Biochemist: The target is a DUF5615 domain-containing protein from Actinomycetota, possibly just one domain of it, and the binder is a nanobody.

Target: MRLLLDANLSPRGVAVKLRASGHDVLALAEAPALEGLSDPQVLELATAEERVLVTRNSRDFAPLAREWAEAQRPHAGLILIWTLDHSRFAEIVVGIERYLERWPSQKQWRGLTVAF

Starting design: QVQLQESGGGLVQAGGSLRLSCAASGRTSRIGLMGWFRKAPGKEREFVAAIISRDGSIYYADSVKGRFAFSRDNAKNTVYLQMNSLKPEDTAVYYCVADDLSFLQYTNEGLYEYWGQGTQVTVSS

Structure prediction before any mutation:
Amino acid sequence: MRLLLDANLSPRGVAVKLRASGHDVLALAEAPALEGLSDPQVLELATAEERVLVTRNSRDFAPLAREWAEAQRPHAGLILIWTLDHSRFAEIVVGIERYLERWPSQKQWRGLTVAF
Amino acid sequence: QVQLQESGGGLVQAGGSLRLSCAASGRTSRIGLMGWFRKAPGKEREFVAAIISRDGSIYYADSVKGRFAFSRDNAKNTVYLQMNSLKPEDTAVYYCVADDLSFLQYTNEGLYEYWGQGTQVTVSS
Repeated sequence: MRLLLDANLSPRGVAVKLRASGHDVLALAEAPALEGLSDPQVLELATAEERVLVTRNSRDFAPLAREWAEAQRPHAGLILIWTLDHSRFAEIVVGIERYLERWPSQKQWRGLTVAF
Repeated sequence: QVQLQESGGGLVQAGGSLRLSCAASGRTSRIGLMGWFRKAPGKEREFVAAIISRDGSIYYADSVKGRFAFSRDNAKNTVYLQMNSLKPEDTAVYYCVADDLSFLQYTNEGLYEYWGQGTQVTVSS
């Protein structure tokens, strides 16, 4: 699965493990050239790259996803993490992989927003 | 892994009330989302209401908002749909639905894994 990890997710704790499972992961925390993107720009980037966006900033991205849905503008998939502290690496990885297993095709994620 | 059992359907006069129940059994600790859909004769199945387990948020279809009240009894693993001010247009088979995962497209019937058998509600004029 092609993923984009927001900067609030650990590259060593989360991105490395997802890559070991065979996912194509772009992690913003590893990309200094993408520093300073706003939340709308991050969602636009993930959508243009056909990557499922994963973020712990559910407070800001949930309203943004609603705005896109109201405008009939599908994103490429969005996984919101509400309750897990950034250091809960194993639980974050397991949660992400449960959703990716349920919808294993990139196309299935078009306009789909999920949360855990 | 989860079984859903609806009850409380029946025949009622327009303006009347009914309370539907849906009892969940099996691996209910994993339920992330529960809801109700209905199928009227000659119509597509439509969303009625949903509750997200994580924060208890409740959503309603516009056609039932203010008339129907969705509630949950966690101790009994049961959800309820209180239907007030019933209209003939509310006549349908009502289905309880659930899924292990939480998704914000709660109006999309194709995303729900668990379905009850349905209970008939008939509103006479």

How does the nanobody sit?

Structural biologist: The structures are models, and each mutation's effect on binding is computed rather than measured. Numbering runs sequentially along each chain, without an antibody scheme.

Most contacts come from CDR3. Its S102 and L104 pair backbone to backbone with A115 and T113 in a target strand, and its Q105 hydrogen-bonds to the backbone there too. The binder's L101, F103 and L111 gather around the target's W103, while its D99 forms a salt bridge with R102 on a target helix. Outside CDR3, the binder's R54 rests on the target's W82, and its R30 lies near the target's similarly charged R98.

Biochemist: What does S102L, in CDR3, do in the first trial?

Structural biologist: Computed binding goes up sharply. Leucine keeps serine's backbone hydrogen bonds to the target's Y99 and A115, and adds packing against its W82 and A115. The binder's R54 also gains contact with the target's T83. The larger, nonpolar side chain probably covers hydrophobic surface that serine leaves open. This becomes the best design so far.

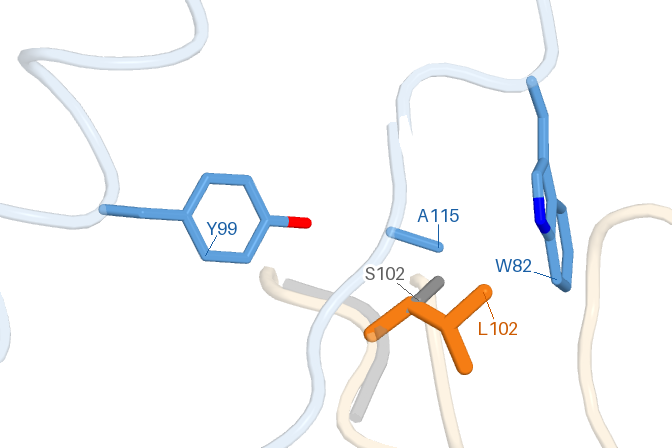
S102L beside the target's W82, Y99 and A115, with the old side chain gray, the new one orange and target residues blue. In every panel, a dashed line is a polar contact in that particular model; the description keeps to bonds found in a majority of the models.

Biochemist: With L102 in place, what about D99N?

Structural biologist: It is predicted to impair binding. Aspartate forms a salt bridge with the target's R102, which the neutral asparagine only grazes. The binder's Q105 gains a hydrogen bond to the target's T113, but that apparently cannot make up for the lost charge pair. D99 stays.

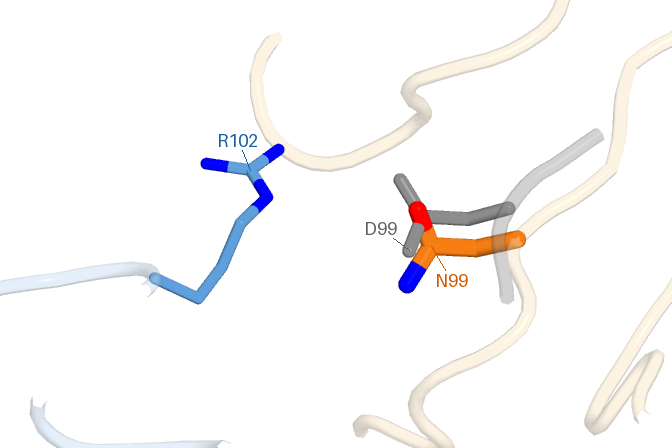
D99N with the target's R102.

Biochemist: And L101Q, further along CDR3?

Structural biologist: It scores far below the best design so far. Leucine lies against the target's R98, Y99, R102 and W103, whose aromatic rings and arginine stems offer nonpolar surface. With glutamine there is no reliable pose, so I can't describe new contacts, but a polar amide is probably a poor match for that patch.

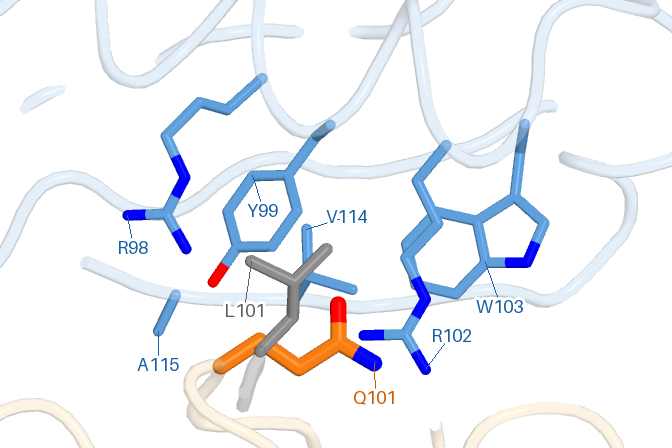
L101Q among the target's R98, Y99, R102 and W103.

Biochemist: How does Q105N fare?

Structural biologist: It outperforms the best design so far in silico, and is carried forward with L102. Like glutamine, asparagine hydrogen-bonds to the backbone of the target's G111 and T113 and touches L112, though it stops packing against T113. The contacts don't explain the gain. Perhaps the shorter side chain gives up less freedom to make the same bonds.

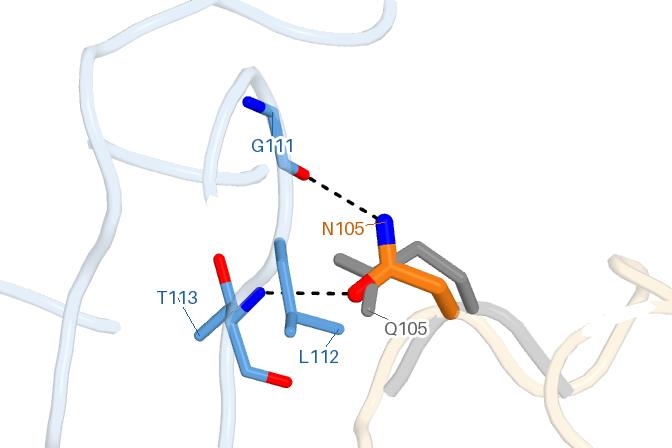
Q105N by the target's G111, L112 and T113.

Biochemist: Next come R30F in CDR1, with L111V and Y112A in CDR3.

Structural biologist: Together they are predicted to be very harmful, and the complex can't be modelled with confidence. Losing the binder's R30 removes a positive charge near the target's R98, and its Y112 has no steady contact to lose. Its L111, however, leans on the target's W103 and L112, which the shorter valine may not reach. The trial cannot single out a cause.

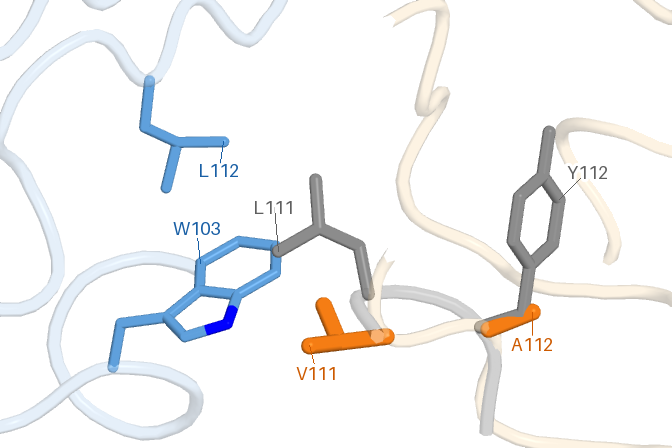
L111V and Y112A laid onto the earlier design's pose, near the target's W103 and L112.

Biochemist: What about L102I, L104P and N105G together?

Structural biologist: Computed binding drops steeply, with no trustworthy pose. All three sit along the target's strand. Isoleucine reshapes the side chain lying on the target's W82 and A115, and glycine removes the amide that bonds to its backbone. Proline has no backbone NH and could disrupt the pairing of the binder's L104 with the target's T113. Any of these might contribute.

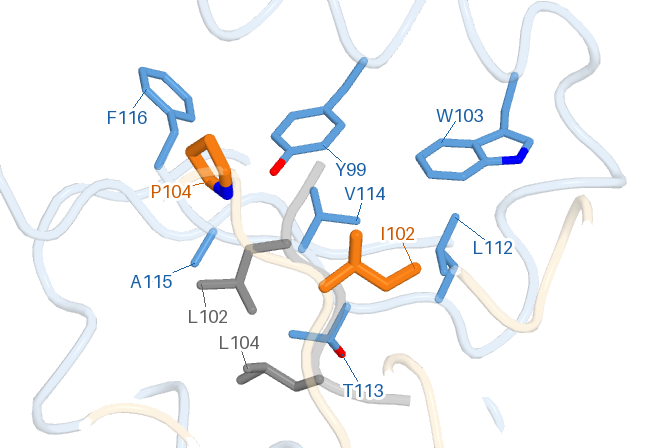
L102I and L104P with the target's Y99, W103 and L112 through F116.

Biochemist: Suppose R30E comes with L104M and N105W.

Structural biologist: That variant badly underperforms in silico and has no dependable pose. Glutamate could in principle attract the target's R98. But methionine replaces a leucine resting on the target's W82 and T113, and tryptophan puts a bulky ring where a small amide meets backbone. Any benefit from the charge reversal is hidden.

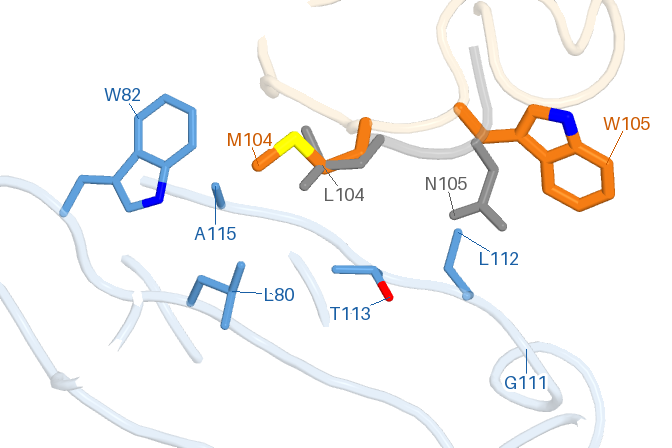
L104M and N105W near the target's W82, G111, L112 and T113.

Biochemist: And L101E, L104H and E113Y, all in CDR3?

Structural biologist: They are predicted to impair binding severely, leaving the pose uncertain. Two packing leucines turn polar, while the binder's E113 only brushes the target's R102 to begin with. Glutamate at 101 might seem suited to the target's nearby arginines, but it would also face the rings of Y99 and W103. The separate effects remain unknown.

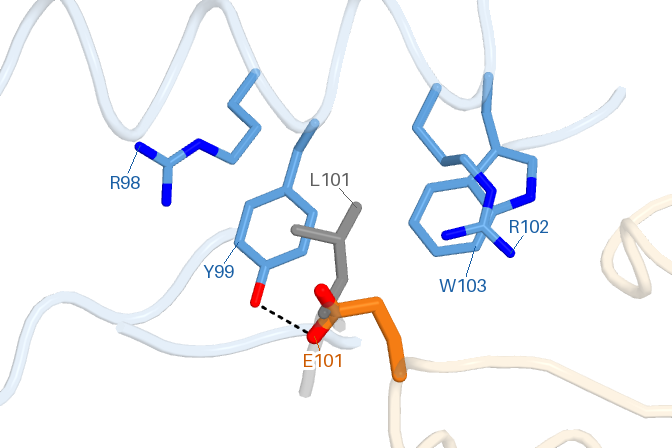
L101E with the target's R98, Y99, R102 and W103.

Biochemist: What happens with L101G alone?

Structural biologist: Computed binding falls a long way, and no convincing pose emerges. Glycine removes the whole side chain that covers the target's helix and W103, and it may loosen the loop as well. Taken with glutamine, this suggests the position needs nonpolar bulk.

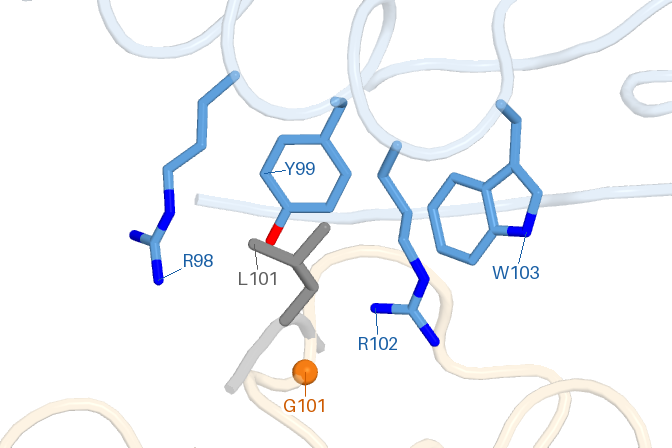
L101G laid onto the earlier design's pose, by the target's R98, Y99, R102 and W103.

Biochemist: And L101F?

Structural biologist: It is predicted to be harmless, scoring about level with the best design so far. Phenylalanine contacts the target's R98, Y99, R102 and W103, just as leucine does. The patch seems to accept either hydrophobic shape. With no clear gain, leucine stays.

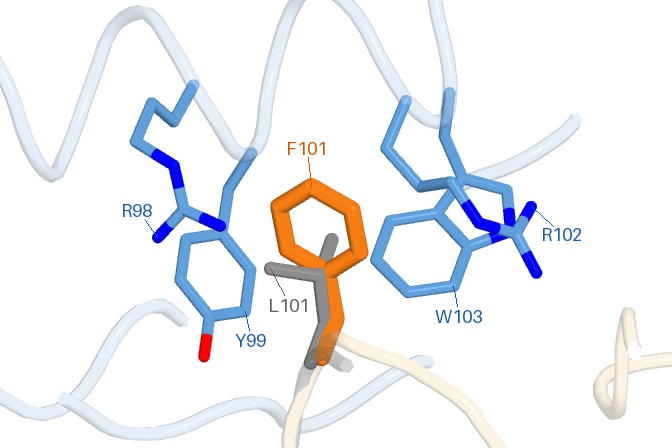
L101F against the target's R98, Y99, R102 and W103.

Biochemist: How about F103N, L104V and L111F?

Structural biologist: The combination scores far below the best design so far, without a credible pose. The binder's F103 and L111 both touch the target's W103; one becomes small and polar, the other bulkier. Valine also shortens the side chain lying on the target's W82 and T113. Disturbed packing is a plausible cause, though I can't divide it among them.

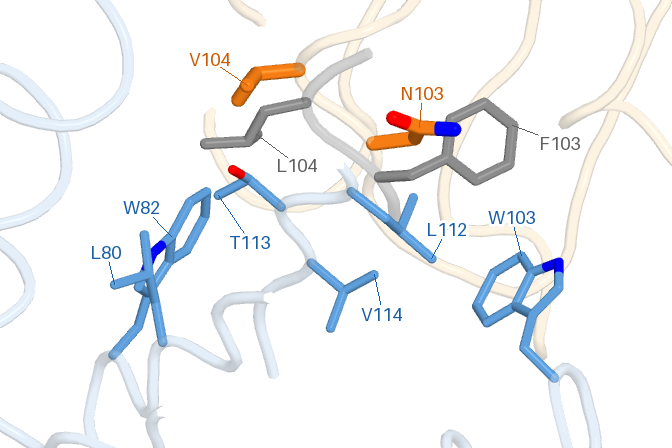
L104V and F103N laid onto the earlier design's pose, near the target's W82, W103 and T113.

Biochemist: What does N105I do by itself?

Structural biologist: Computed binding goes down heavily, and the nanobody can't be placed reliably. Isoleucine might pack on the target's L112, but its side chain cannot make asparagine's hydrogen bonds to the backbone of the target's G111 and T113. Those bonds are probably why an amide suits this spot.

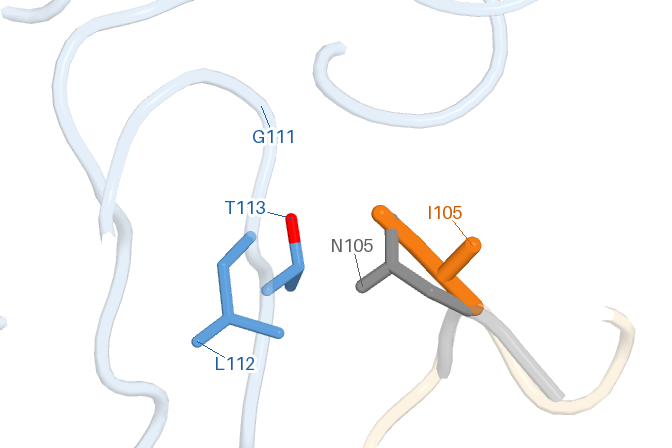
N105I beside the target's G111, L112 and T113.

Biochemist: Then L102Y with Y112G and E113L?

Structural biologist: They are predicted to be strongly harmful, again with an unresolved pose. Tyrosine may be too large for leucine's place against the target's W82 and A115. The binder's Y112 and E113 make little contact, but replacing them could alter how CDR3 folds, so tyrosine can't take the blame alone.

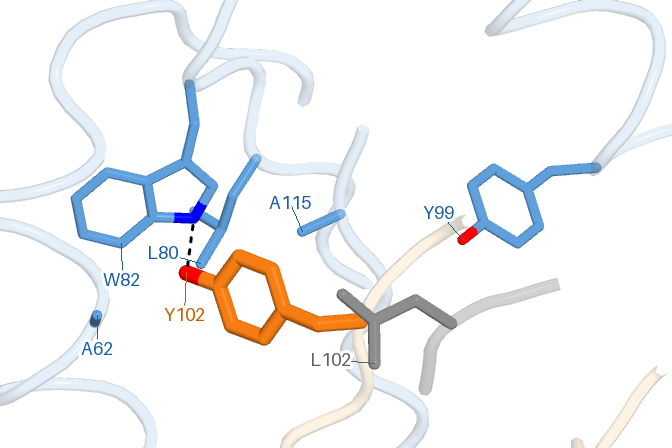
L102Y among the target's A62, L80, W82, Y99 and A115.

Biochemist: What about L111Y on its own?

Structural biologist: It underperforms by a wide margin in silico, and the nanobody shifts position. Leucine packs against the target's W103 and L112, with a backbone hydrogen bond to its R102. Tyrosine loses these and merely skims the target's R66. The binder's R54 also leaves the target's T83, and its L102 leaves W82. The ring probably doesn't fit the original arrangement.

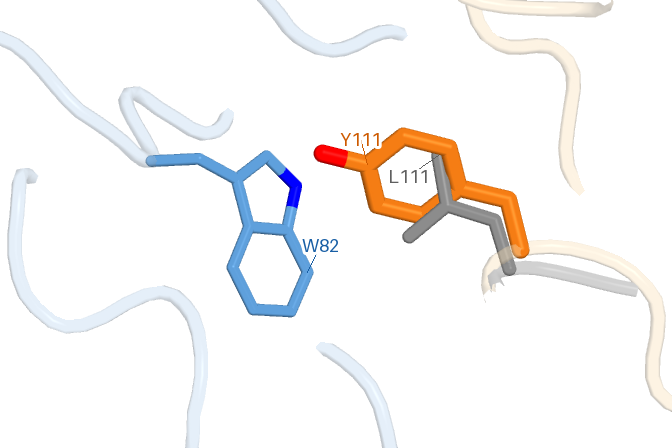
L111Y, with the old binder laid onto the new pose and the target's W82 drawn.

Biochemist: And D99T, D100W and N105H?

Structural biologist: Computed binding is much lower, and the pose is too uncertain to read. Threonine cannot keep the salt bridge to the target's R102, and histidine replaces the amide that bonds to its backbone. Tryptophan adds bulk where the binder's D100 hardly touches the target's R98. Single mutations already show 99 and 105 to be sensitive, so this says little about 100.

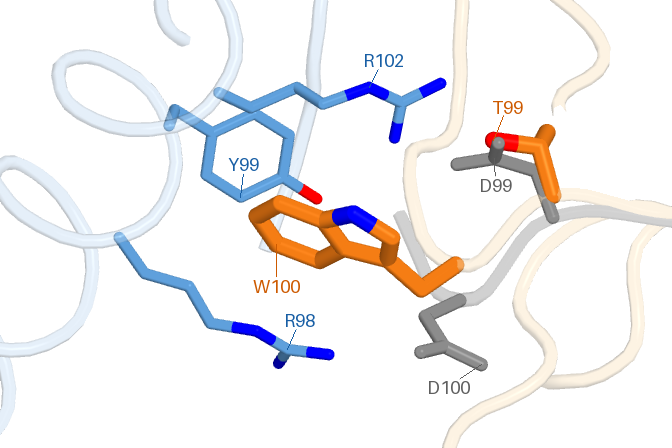
D100W and D99T laid onto the earlier design's pose, near the target's R98, Y99 and R102.

Biochemist: How does F103I compare?

Structural biologist: It scores well below the best design so far, a large loss. Yet isoleucine still packs on the target's W103, and the binder's D100 even gains a salt bridge with the target's R98. The contacts alone don't account for this. Phenylalanine's flat ring may fit the tryptophan better, or support the shape of CDR3.

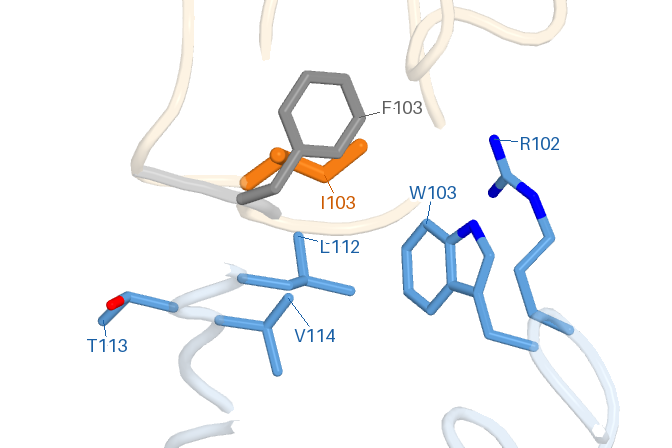
F103I with the target's R102, W103, L112, T113 and V114.

Biochemist: What about G32A in CDR1, with T107N and E109S in CDR3?

Structural biologist: The set is predicted to improve binding and becomes the best design so far. None of these positions steadily touches the target, before or after. Elsewhere, the binder's E113 now forms a salt bridge with the target's R102. The effect may be indirect, through loop shape, and no single mutation can be credited.

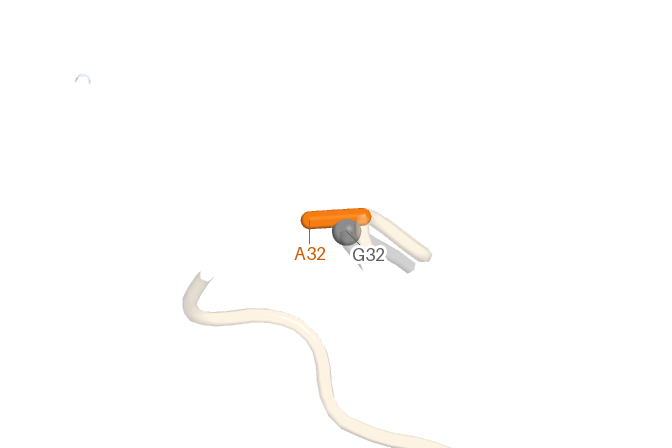
G32A, with no target residue close enough to be drawn.

Biochemist: On that background, what do R30K, F103N and L111K do?

Structural biologist: Computed binding goes down substantially. K30 makes no steady contact, where arginine sits near the target's R98. K111 keeps leucine's contacts with the target's R102, W103 and L112 and adds a hydrogen bond to the backbone of its Q108. N103 only grazes the target's W103 and L112 through V114. Losing the phenylalanine's packing is a likely contributor, given F103I, though it isn't isolated here.

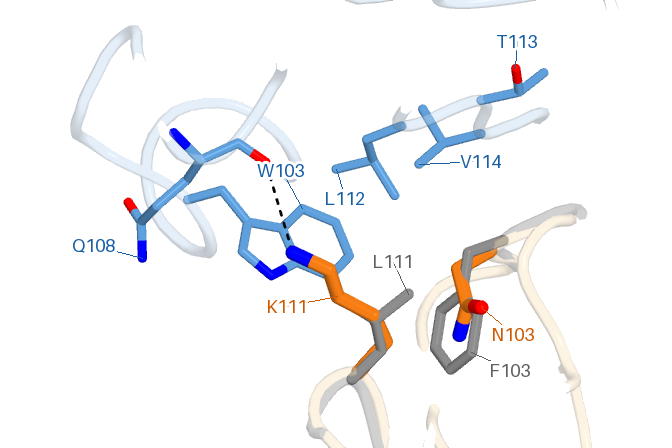
L111K and F103N near the target's W103, Q108, L112, T113 and V114.

Biochemist: Which design is best overall?

Structural biologist: The one carrying G32A, S102L, Q105N, T107N and E109S. It scores far above the start, and its interface is predicted with confidence.

Final design: QVQLQESGGGLVQAGGSLRLSCAASGRTSRIALMGWFRKAPGKEREFVAAIISRDGSIYYADSVKGRFAFSRDNAKNTVYLQMNSLKPEDTAVYYCVADDLLFLNYNNSGLYEYWGQGTQVTVSS

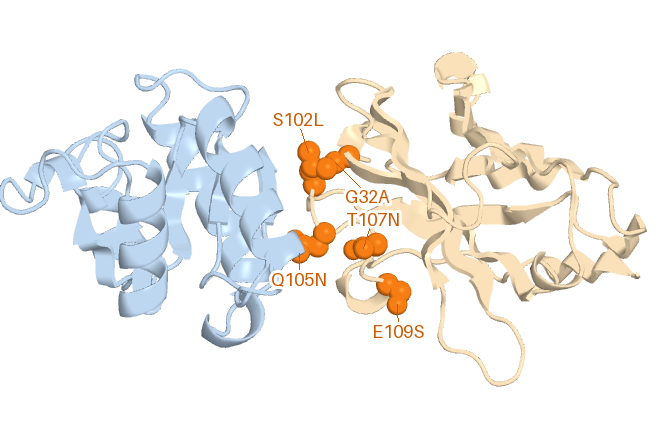
The final complex, with the target pale blue, the binder pale orange and side chains that differ from the start as orange spheres.

Biochemist: So what does this target want from a binder?

Structural biologist: The predictions favor a CDR3 that pairs with the target's strand at T113 and A115 and covers the nonpolar surface around its W82, Y99 and W103. On the binder, that means leucine or phenylalanine at 101, leucine at 102, phenylalanine at 103 and leucine at 111. Leucine at 104 packs and pairs too, though it is only ever changed alongside other residues.

The favored polar contacts are an amide at binder position 105, preferably asparagine, facing the target's backbone, and aspartate at 99 facing the target's R102, which the binder's E113 also reaches. The predictions argue against neutralizing 99, putting glutamine or glycine at 101, placing isoleucine at 103 or 105, and enlarging 111 to tyrosine.